Our target is the DUF192 domain-containing protein from Archaeoglobales, possibly one domain of a longer chain: MKVFREDGSVLIEELVLARGFRRYIGLMFRLKMPYEGLLLSMEGTEFIHSFFVFFPFKAIFLDDDFRVVETCIMKPFTVKRVKADWVLETSPEKVVKKGETLVIR

The binder we start from is a minibinder of 74 residues: QKLSKELEKLIRKLLKLAKKIAKDIKKNGDPDDSKLFKEFIKLFPELFSRDFDPELQADFMKDFYNENKEELLQ

Structure prediction before any mutation:
């Protein structure tokens, strides 16, 4: 499963969808970013956290149509309040434009 | 601000588990099936129940991380 930018270029070659208990741990306890991209549903919550995450990562917040509403760099043991339907967690060097619609296929 | 006593107990329990899990990961790799990890995911959601203040919780846990990160990351 891949993530494409609005212009059709590839953002993520290998996307992991967080399901089951992996939805709870996400990036916890790892020494470095273990995924090219991890997609989590926010399920109505209005924040994400990096509790027990030991490295910085980029959070790309998406609405229900996969439009980028906000991005930020998350440091270990911090919280980010945001209204979004999804969060794509990836390496800090990935770049997207606020307002562009990502395509996941 | 001040965390409730129940929330402080929960956070301290989770931090103790996290220390053990971090050591287990260094030895065995991926934690997905560990008993310690299963105990952690059972308790972790309770952080978000009563008296929830994520910024205060983060500040409390960050101090523990900073005081223990050499042991946690070695």
């Amino acid at each position: 499963m891949k993530v494409f930018r609005e212009d059709g270029s590839v953002l993520i070659e290998e996307l992991v969808l967080a399901r089951g208990f992996r939805r709870y741990i996400g990036l916890m306890f790892r020494l470095k970013m273990p995924y090219e991209g991890l997609l989590l549903s926010m399920e109505g919550t209005e924040f994400i956290h990096s509790f027990f995450v030991f490295f910085p990562f980029k959070a790309i917040f998406l609405d229900d149509d996969f439009r980028v509403v906000e991005t930020c760099i998350m440091k270990p043991f911090t919280v980010k309040r945001v209204k979004a339907d999804w969060v794509l967690e990836t390496s800090p060097e990935k770049v997207v434009k606020k307002g562009e619609t990502l395509v996941i296929r | 601000q001040k965390l409730s006593k129940e929330l402080e107990k929960l956070i301290r329990k989770l931090l103790k588990l996290a220390k053990k899990i971090a050591k287990d990961i260094k030895k065995n790799g991926d934690p997905d099936d560990s008993k310690l990890f299963k105990e952690f995911i059972k308790l972790f959601p309770e952080l978000f129940s009563r008296d929830f203040d994520p910024e205060l919780q983060a500040d409390f846990m960050k101090d523990f991380y900073n005081e223990n990160k050499e042991e946690l990351l070695q």

Every structure here is modelled, and whether a mutation raises, lowers or preserves binding is judged by computation, not by measurement.

We have to decide which designs to keep, and the starting design is our first incumbent. So may I ask whether its F40Y variant should bind the target worse? F40 sits on the binder's second helix, against M28, F29 and F52 of the target. Yes, the prediction is worse, and the incumbent stays. The model gives Y40 no settled position, so the contacts say little. Perhaps the added hydroxyl, a polar group, is unwelcome in so greasy a place.

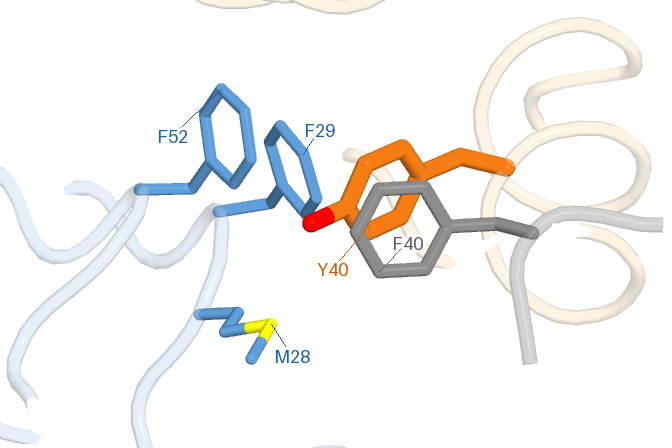
In this close-up of F40Y, the old side chain is gray, the new one orange, and target residues M28, F29 and F52 blue. Dashes in these pictures mark polar contacts in a single prediction; the text goes by what most predictions agree on, which may be fewer bonds.

Is the F48H/Y65M variant predicted to bind more strongly? On helix 2, the binder's F48 lies against the target's F47 and H49; on helix 3, its Y65 covers the target's P76 and F77. No, it is predicted to bind more weakly, so neither mutation is kept. Neither new side chain is placed with confidence. Both changes give up an aromatic ring that had target contacts, which may be the cost, but made together they can't be blamed separately.

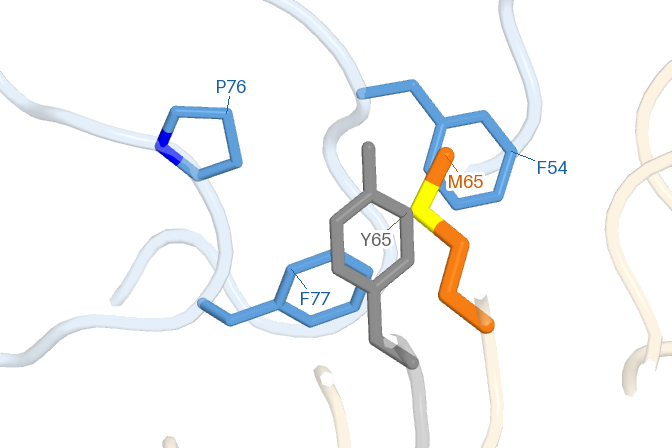
Y65M, with target residues F54, P76 and F77.

Now helix 1. Is the A22L/I25V variant worse at binding the target than the incumbent? A22 has no steady contact with the target, while I25 rests on the target's F29. No, it is predicted to be better, and by a wide margin, so both mutations are carried forward. L22 now reaches the target's F29 and F54, and V25 shifts to L31. Nearby, A18 gains F29, while F40 loses M28. A likely reason is that leucine offers greasy surface where alanine was too short to touch anything, though the pair was never split, so the credit is shared.

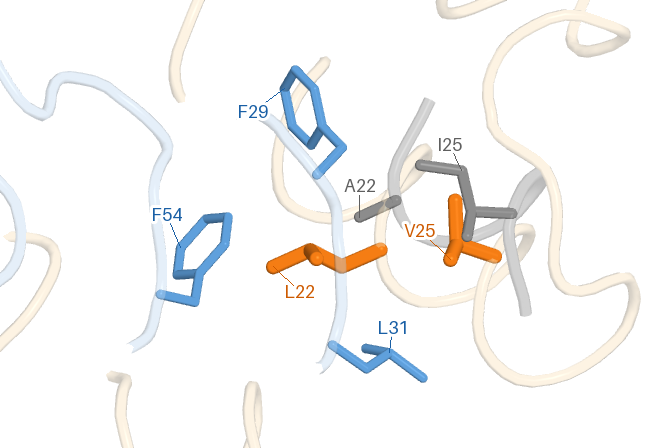
A22L and I25V, with target residues F29, L31 and F54.

Is L72F, near the end of helix 3, expected to be affinity-enhancing or affinity-reducing? In the incumbent, L72 only grazes the target's F54. It is expected to be enhancing, and L72F joins the incumbent. F72 now sits firmly against F54, and L15 picks up the target's F77, although F44 loses H49 and F48 loses F47. The larger aromatic side chain probably covers F54 better than leucine did.

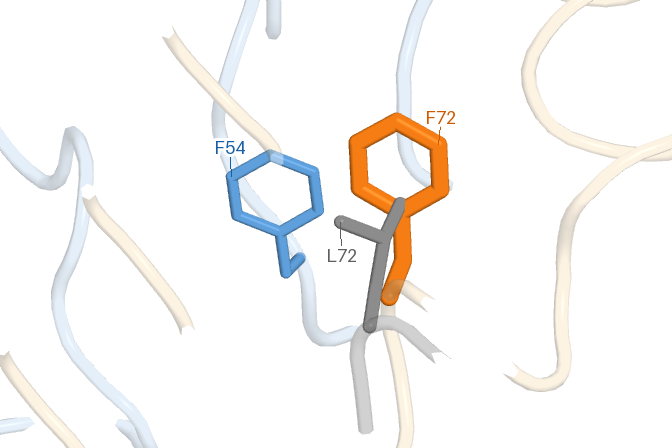
L72F, with target residue F54.

We are choosing what to keep, so should the E55F variant bind worse than the incumbent? E55, on helix 3, forms a salt bridge with the target's R81. Yes, worse, according to the prediction, and E55 stays. F55 still touches R81 and adds V79, so contact isn't what is missing. Charge is: phenylalanine can't pair with arginine's positive charge, and that is the likely loss.

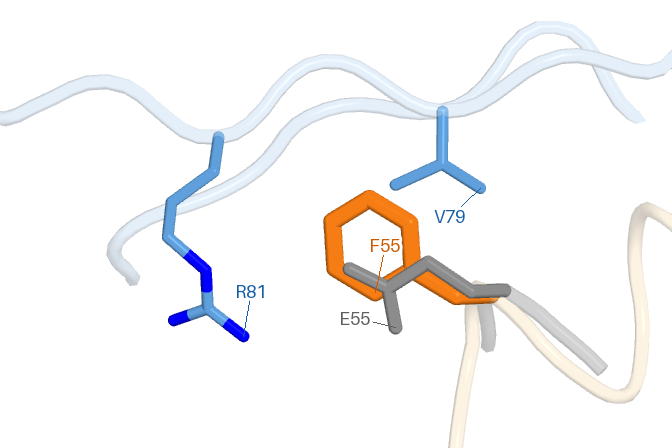
E55F, with target residues V79 and R81.

Back to position 40. Is the F40L variant predicted to bind the target more strongly? F40 is again listed against the target's M28, F29 and F52. No, it is predicted to bind more weakly, and F40 remains. L40 keeps F29 and F52 but not M28. On helix 1, L14 loses F52 and L15 loses both F52 and F77, while Q57 gains F51. Leucine is greasy too, so the missing piece may be the aromatic ring.

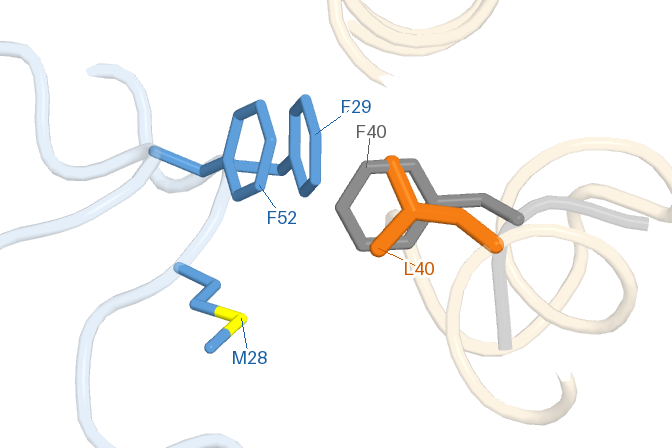
F40L, with target residues M28, F29 and F52.

What if the replacement is branched right beside the backbone? Is the F40I variant worse than the incumbent, given that F40 touches the target's M28, F29 and F52? Yes, it is predicted to be far worse, and it is dropped. I40 holds only F29. A18 loses F52, F37 loses F29 and F44 loses M28; new contacts from D30 and D33 don't make up for this in the ranking. Isoleucine, like leucine, lacks the flat ring, and its bulk close to the backbone may suit the site even less.

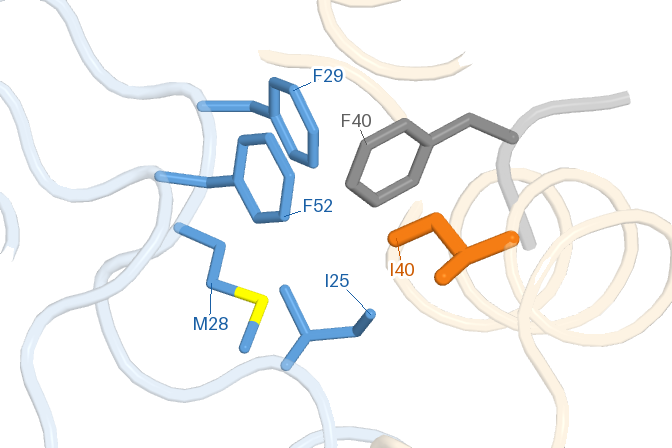
F40I, with target residues I25, M28, F29 and F52.

Is F37V expected to be affinity-enhancing or affinity-reducing? F37, at the start of helix 2, touches three target residues, F21, I25 and F29. It is expected to be reducing, so F37 stays. V37 keeps only F21. Elsewhere D32 gains a salt bridge with the target's R30 and F44 gains H49, while P54 loses F47 and E55 loses some of its contact with R81. Valine is probably just too small to span what phenylalanine covered.

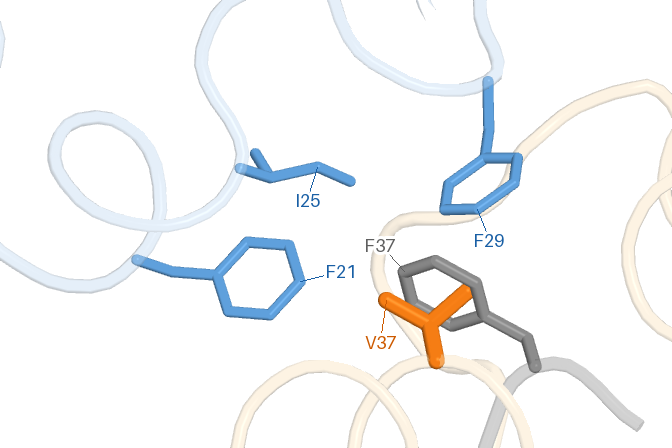
F37V, with target residues F21, I25 and F29.

May I ask whether the I11V/I21V variant should bind the target worse than the incumbent? Both residues are on helix 1: I11 has no steady target contact, and I21 rests on the target's F29. Yes, the prediction is worse, and both isoleucines stay. V11 still touches nothing and V21 still meets F29. Around them, L14 loses F52, L15 loses F77 and K26 loses L31, while I41 gains I25 and F44 gains H49. Each valine is one carbon smaller, which may loosen the helix's fit, but which of the two matters more is not shown.

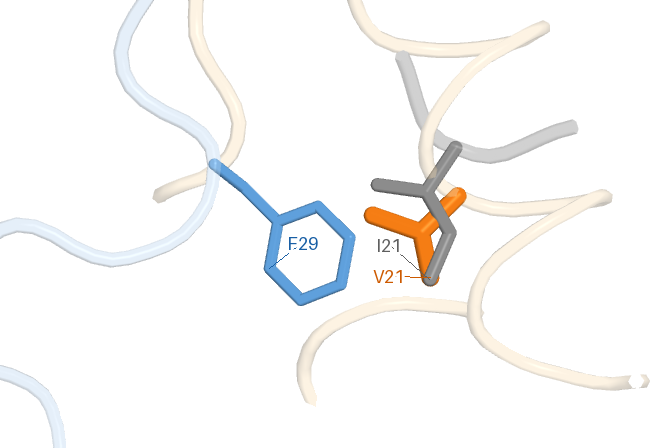
I21V, with target residue F29.

Is the D32Y variant predicted to bind more strongly? D32 lies in the loop between the first two helices and has no steady contact with the target in the incumbent. Yes, it is predicted to bind more strongly, and D32Y is carried forward. Y32 now lies against the target's I25 and R30, and its side chain hydrogen-bonds to the backbone of M28. P54 loses V79. Tyrosine likely suits this spot because it brings both a ring and a polar hydroxyl, and it removes a negative charge that had no steady partner.

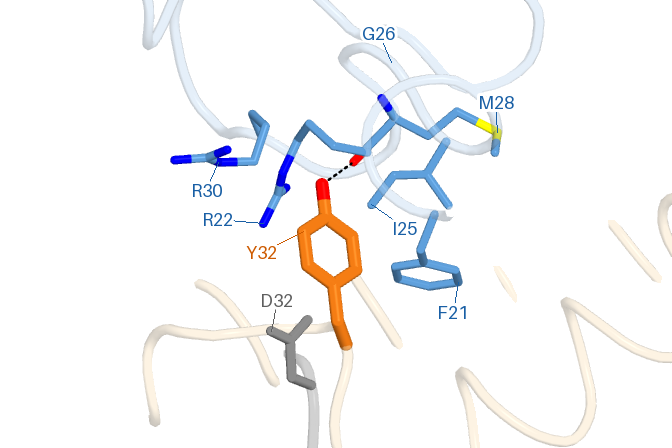
D32Y, with target residues F21, R22, I25, G26, M28 and R30.

Is the I41M/E55F variant worse at binding than this new incumbent? I41, on helix 2, touches the target's Y24; E55 still pairs with R81. Yes, it is predicted to be worse, and neither mutation is kept. M41 holds on to Y24, F55 touches V79 and R81, and P54 regains V79. The lost charge pair is again a plausible cause, as it was when E55F was tried alone, but I41M may contribute.

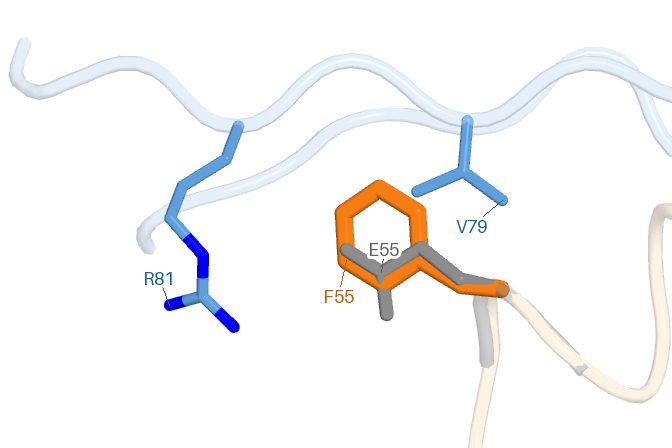
E55F, from the I41M/E55F pair, with target residues V79 and R81.

Is I41M/P45I expected to be affinity-enhancing or affinity-reducing? I41 touches the target's Y24, and P45, one turn along the same helix, makes only slight contact with it. It is expected to be strongly reducing, and the incumbent stands. M41 moves to I25 and I45 just grazes F21, so both leave Y24. L14 loses F52, P31 loses F29 and F37 loses F21, against gains by F52 and P54. The two changes may disturb this end of the interface, but the pair can't tell us which does more.

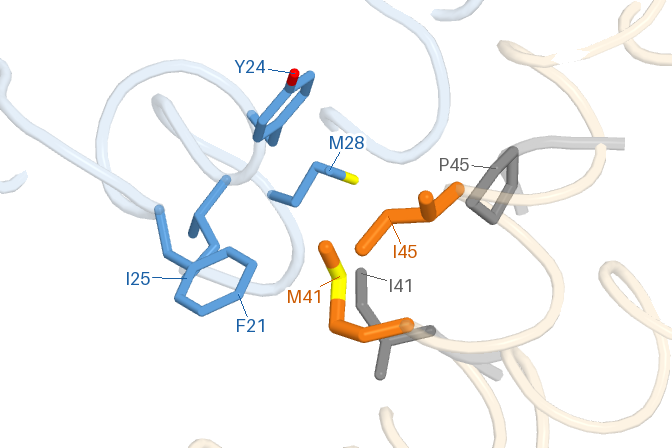
I41M and P45I, with target residues F21, Y24, I25 and M28.

Then take one of them alone: should the P45I variant bind the target worse than the incumbent? P45 has that same light touch on the target's Y24. Yes, worse by prediction, and P45 stays. The puzzle is that I45 touches Y24 more firmly, and F37 and I41 gain contacts too. Against that, L15 loses F77, and V25 and K26 both lose L31. The local contacts don't explain the result; the losses on helix 1 may.

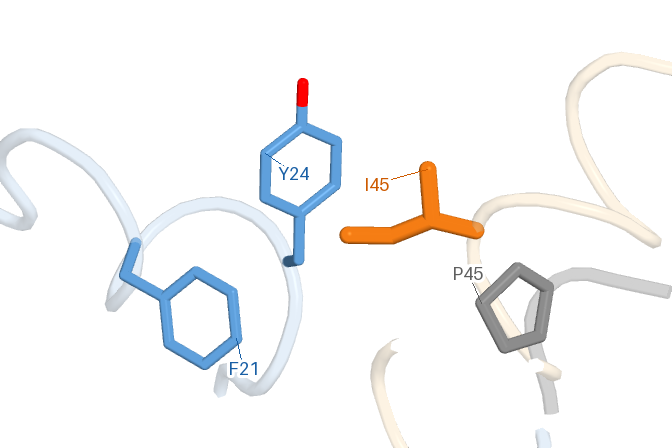
P45I, with target residues F21 and Y24.

Is the F48M/E55F variant predicted to bind more strongly? F48 now lies against the target's H49 and F51, and E55 pairs with R81. No, it is predicted to bind far more weakly, and both originals stay. M48 keeps H49 and F51, while F55 touches V79 and R81. The salt bridge is gone once more, and methionine also gives up an aromatic ring, so both changes may share the cost.

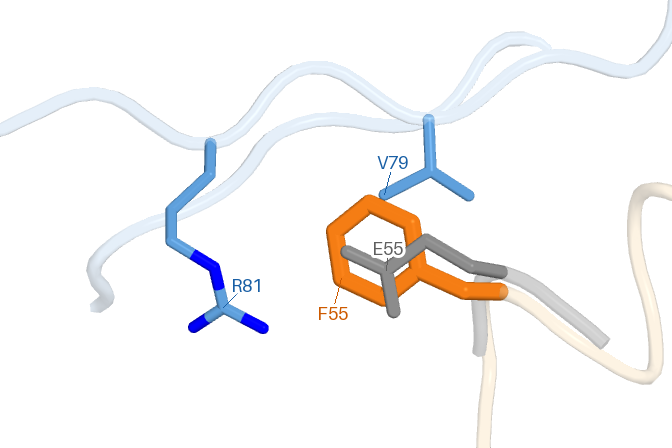
E55F, from the F48M/E55F pair, with target residues V79 and R81.

Is the F44L variant worse than the incumbent? F44, on helix 2, touches the target's Y24, M28 and F52. No, it is predicted to be about equivalent, and with no gain to show, the incumbent keeps F44. L44 touches the same three residues, while L47 gains F51 and P54 gains V79. Leucine seems greasy and long enough to do the job here without a ring.

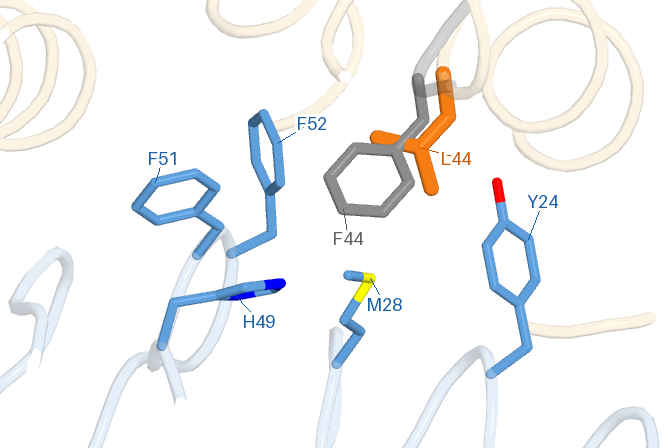
F44L, with target residues Y24, M28, H49, F51 and F52.

Is A18Q expected to be affinity-enhancing or affinity-reducing? A18, on helix 1, is a small residue lying against the target's F29 and F52. It is expected to be severely reducing, and A18 stays. Yet Q18 keeps both contacts and adds F54. Elsewhere V25 loses L31, P31 loses F29, and Y32 loses its hydrogen bond to the backbone of M28. A longer, polar side chain among aromatic rings probably forces its neighbors to shift.

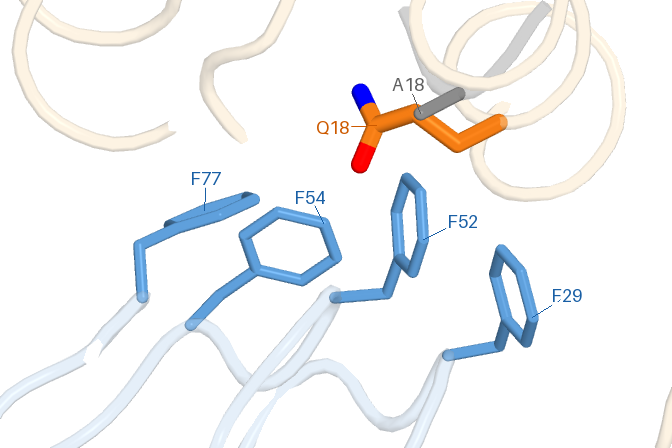
A18Q, with target residues F29, F52, F54 and F77.

Leucine was tolerated at position 44, so should the still smaller valine of F44V bind worse than the incumbent? F44 touches the target's Y24, M28 and F52. Yes, worse, the prediction says, and F44 remains. V44 keeps only a faint contact with Y24. Valine is probably too short to fill the space that phenylalanine and leucine can both fill.

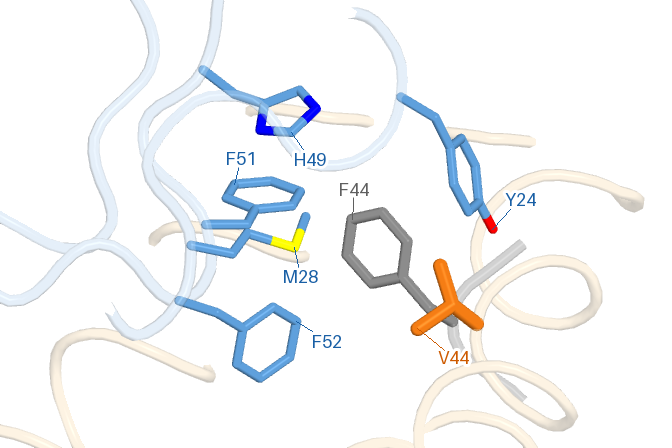
F44V, with target residues Y24, M28, H49, F51 and F52.

Is the L47Q variant predicted to bind the target more strongly? L47, also on helix 2, lies at the margin, with light contact to the target's F51 and F52. No, it is predicted to bind more weakly, so L47 stays. Q47 has the same light contacts, so they don't account for the drop. A polar amide may simply be less at home than leucine beside two aromatic rings.

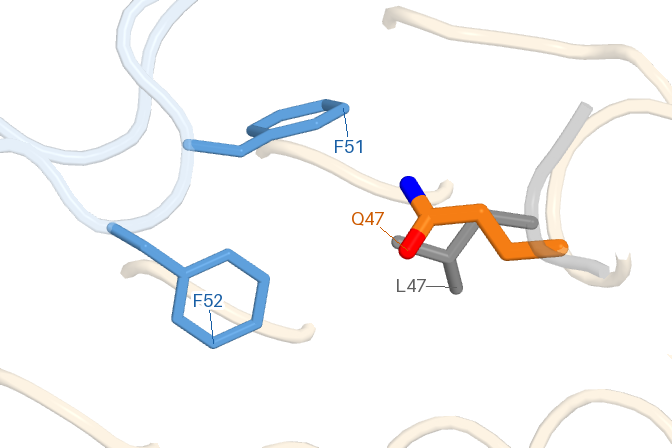
L47Q, with target residues F51 and F52.

Is the Y32W variant worse at binding than the incumbent? Y32 touches the target's I25 and R30 and hydrogen-bonds to the backbone of M28. Yes, it is predicted to be worse, and Y32 stays. W32 touches F21, I25 and R30, one residue more, but the hydrogen bond is gone. That loss is the likely reason: here a larger ring doesn't replace the hydroxyl.

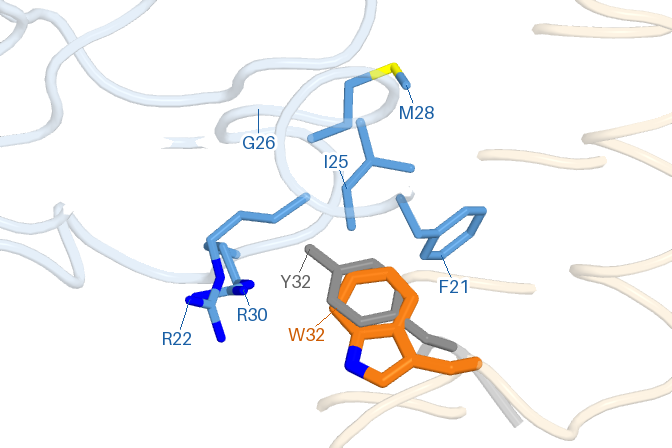
Y32W, with target residues F21, R22, I25, G26, M28 and R30.

So the best design overall is the starting binder with A22L, I25V, L72F and D32Y, predicted to bind far better than the start: QKLSKELEKLIRKLLKLAKKILKDVKKNGDPYDSKLFKEFIKLFPELFSRDFDPELQADFMKDFYNENKEEFLQ

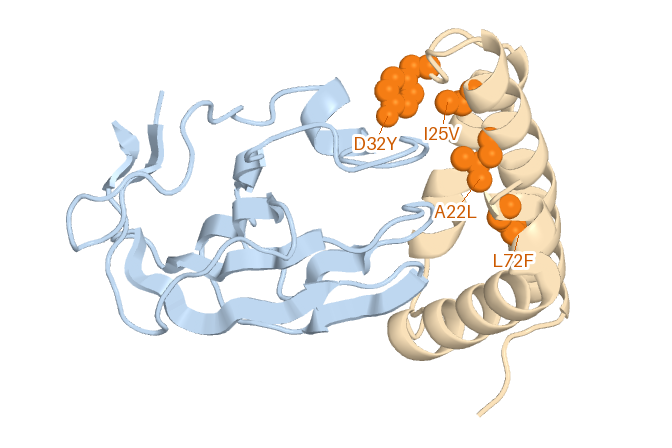
The whole final complex, with the target pale blue, the binder pale orange, and the side chains that differ from the start as orange spheres.

What, then, does this target want from a binder? Its site is rich in aromatic and greasy residues, and the predictions favor meeting them in kind. On helix 2, keep phenylalanine at 40, where tyrosine, leucine and isoleucine all fall short, and at 37, where valine does. Position 44 needs length more than a ring: leucine serves, valine doesn't. On helix 1, keep 18 small, and favor the leucine at 22 with the valine at 25, remembering that those two were judged only together. On helix 3, an aromatic residue at 72 suits F54, and a negative charge at 55 suits R81; phenylalanine at 55 lost out alone and in both pairs. In the loop, tyrosine at 32 does best, with its ring and its hydroxyl. Proline at 45 and leucine at 47 are also better left alone, while the evidence on 41, 48 and 65 comes only from paired mutations and stays open. Above all, avoid polar side chains among the aromatic rings unless, like Y32, they have a partner, and don't count contacts alone: several variants kept or gained them and were still predicted to bind worse.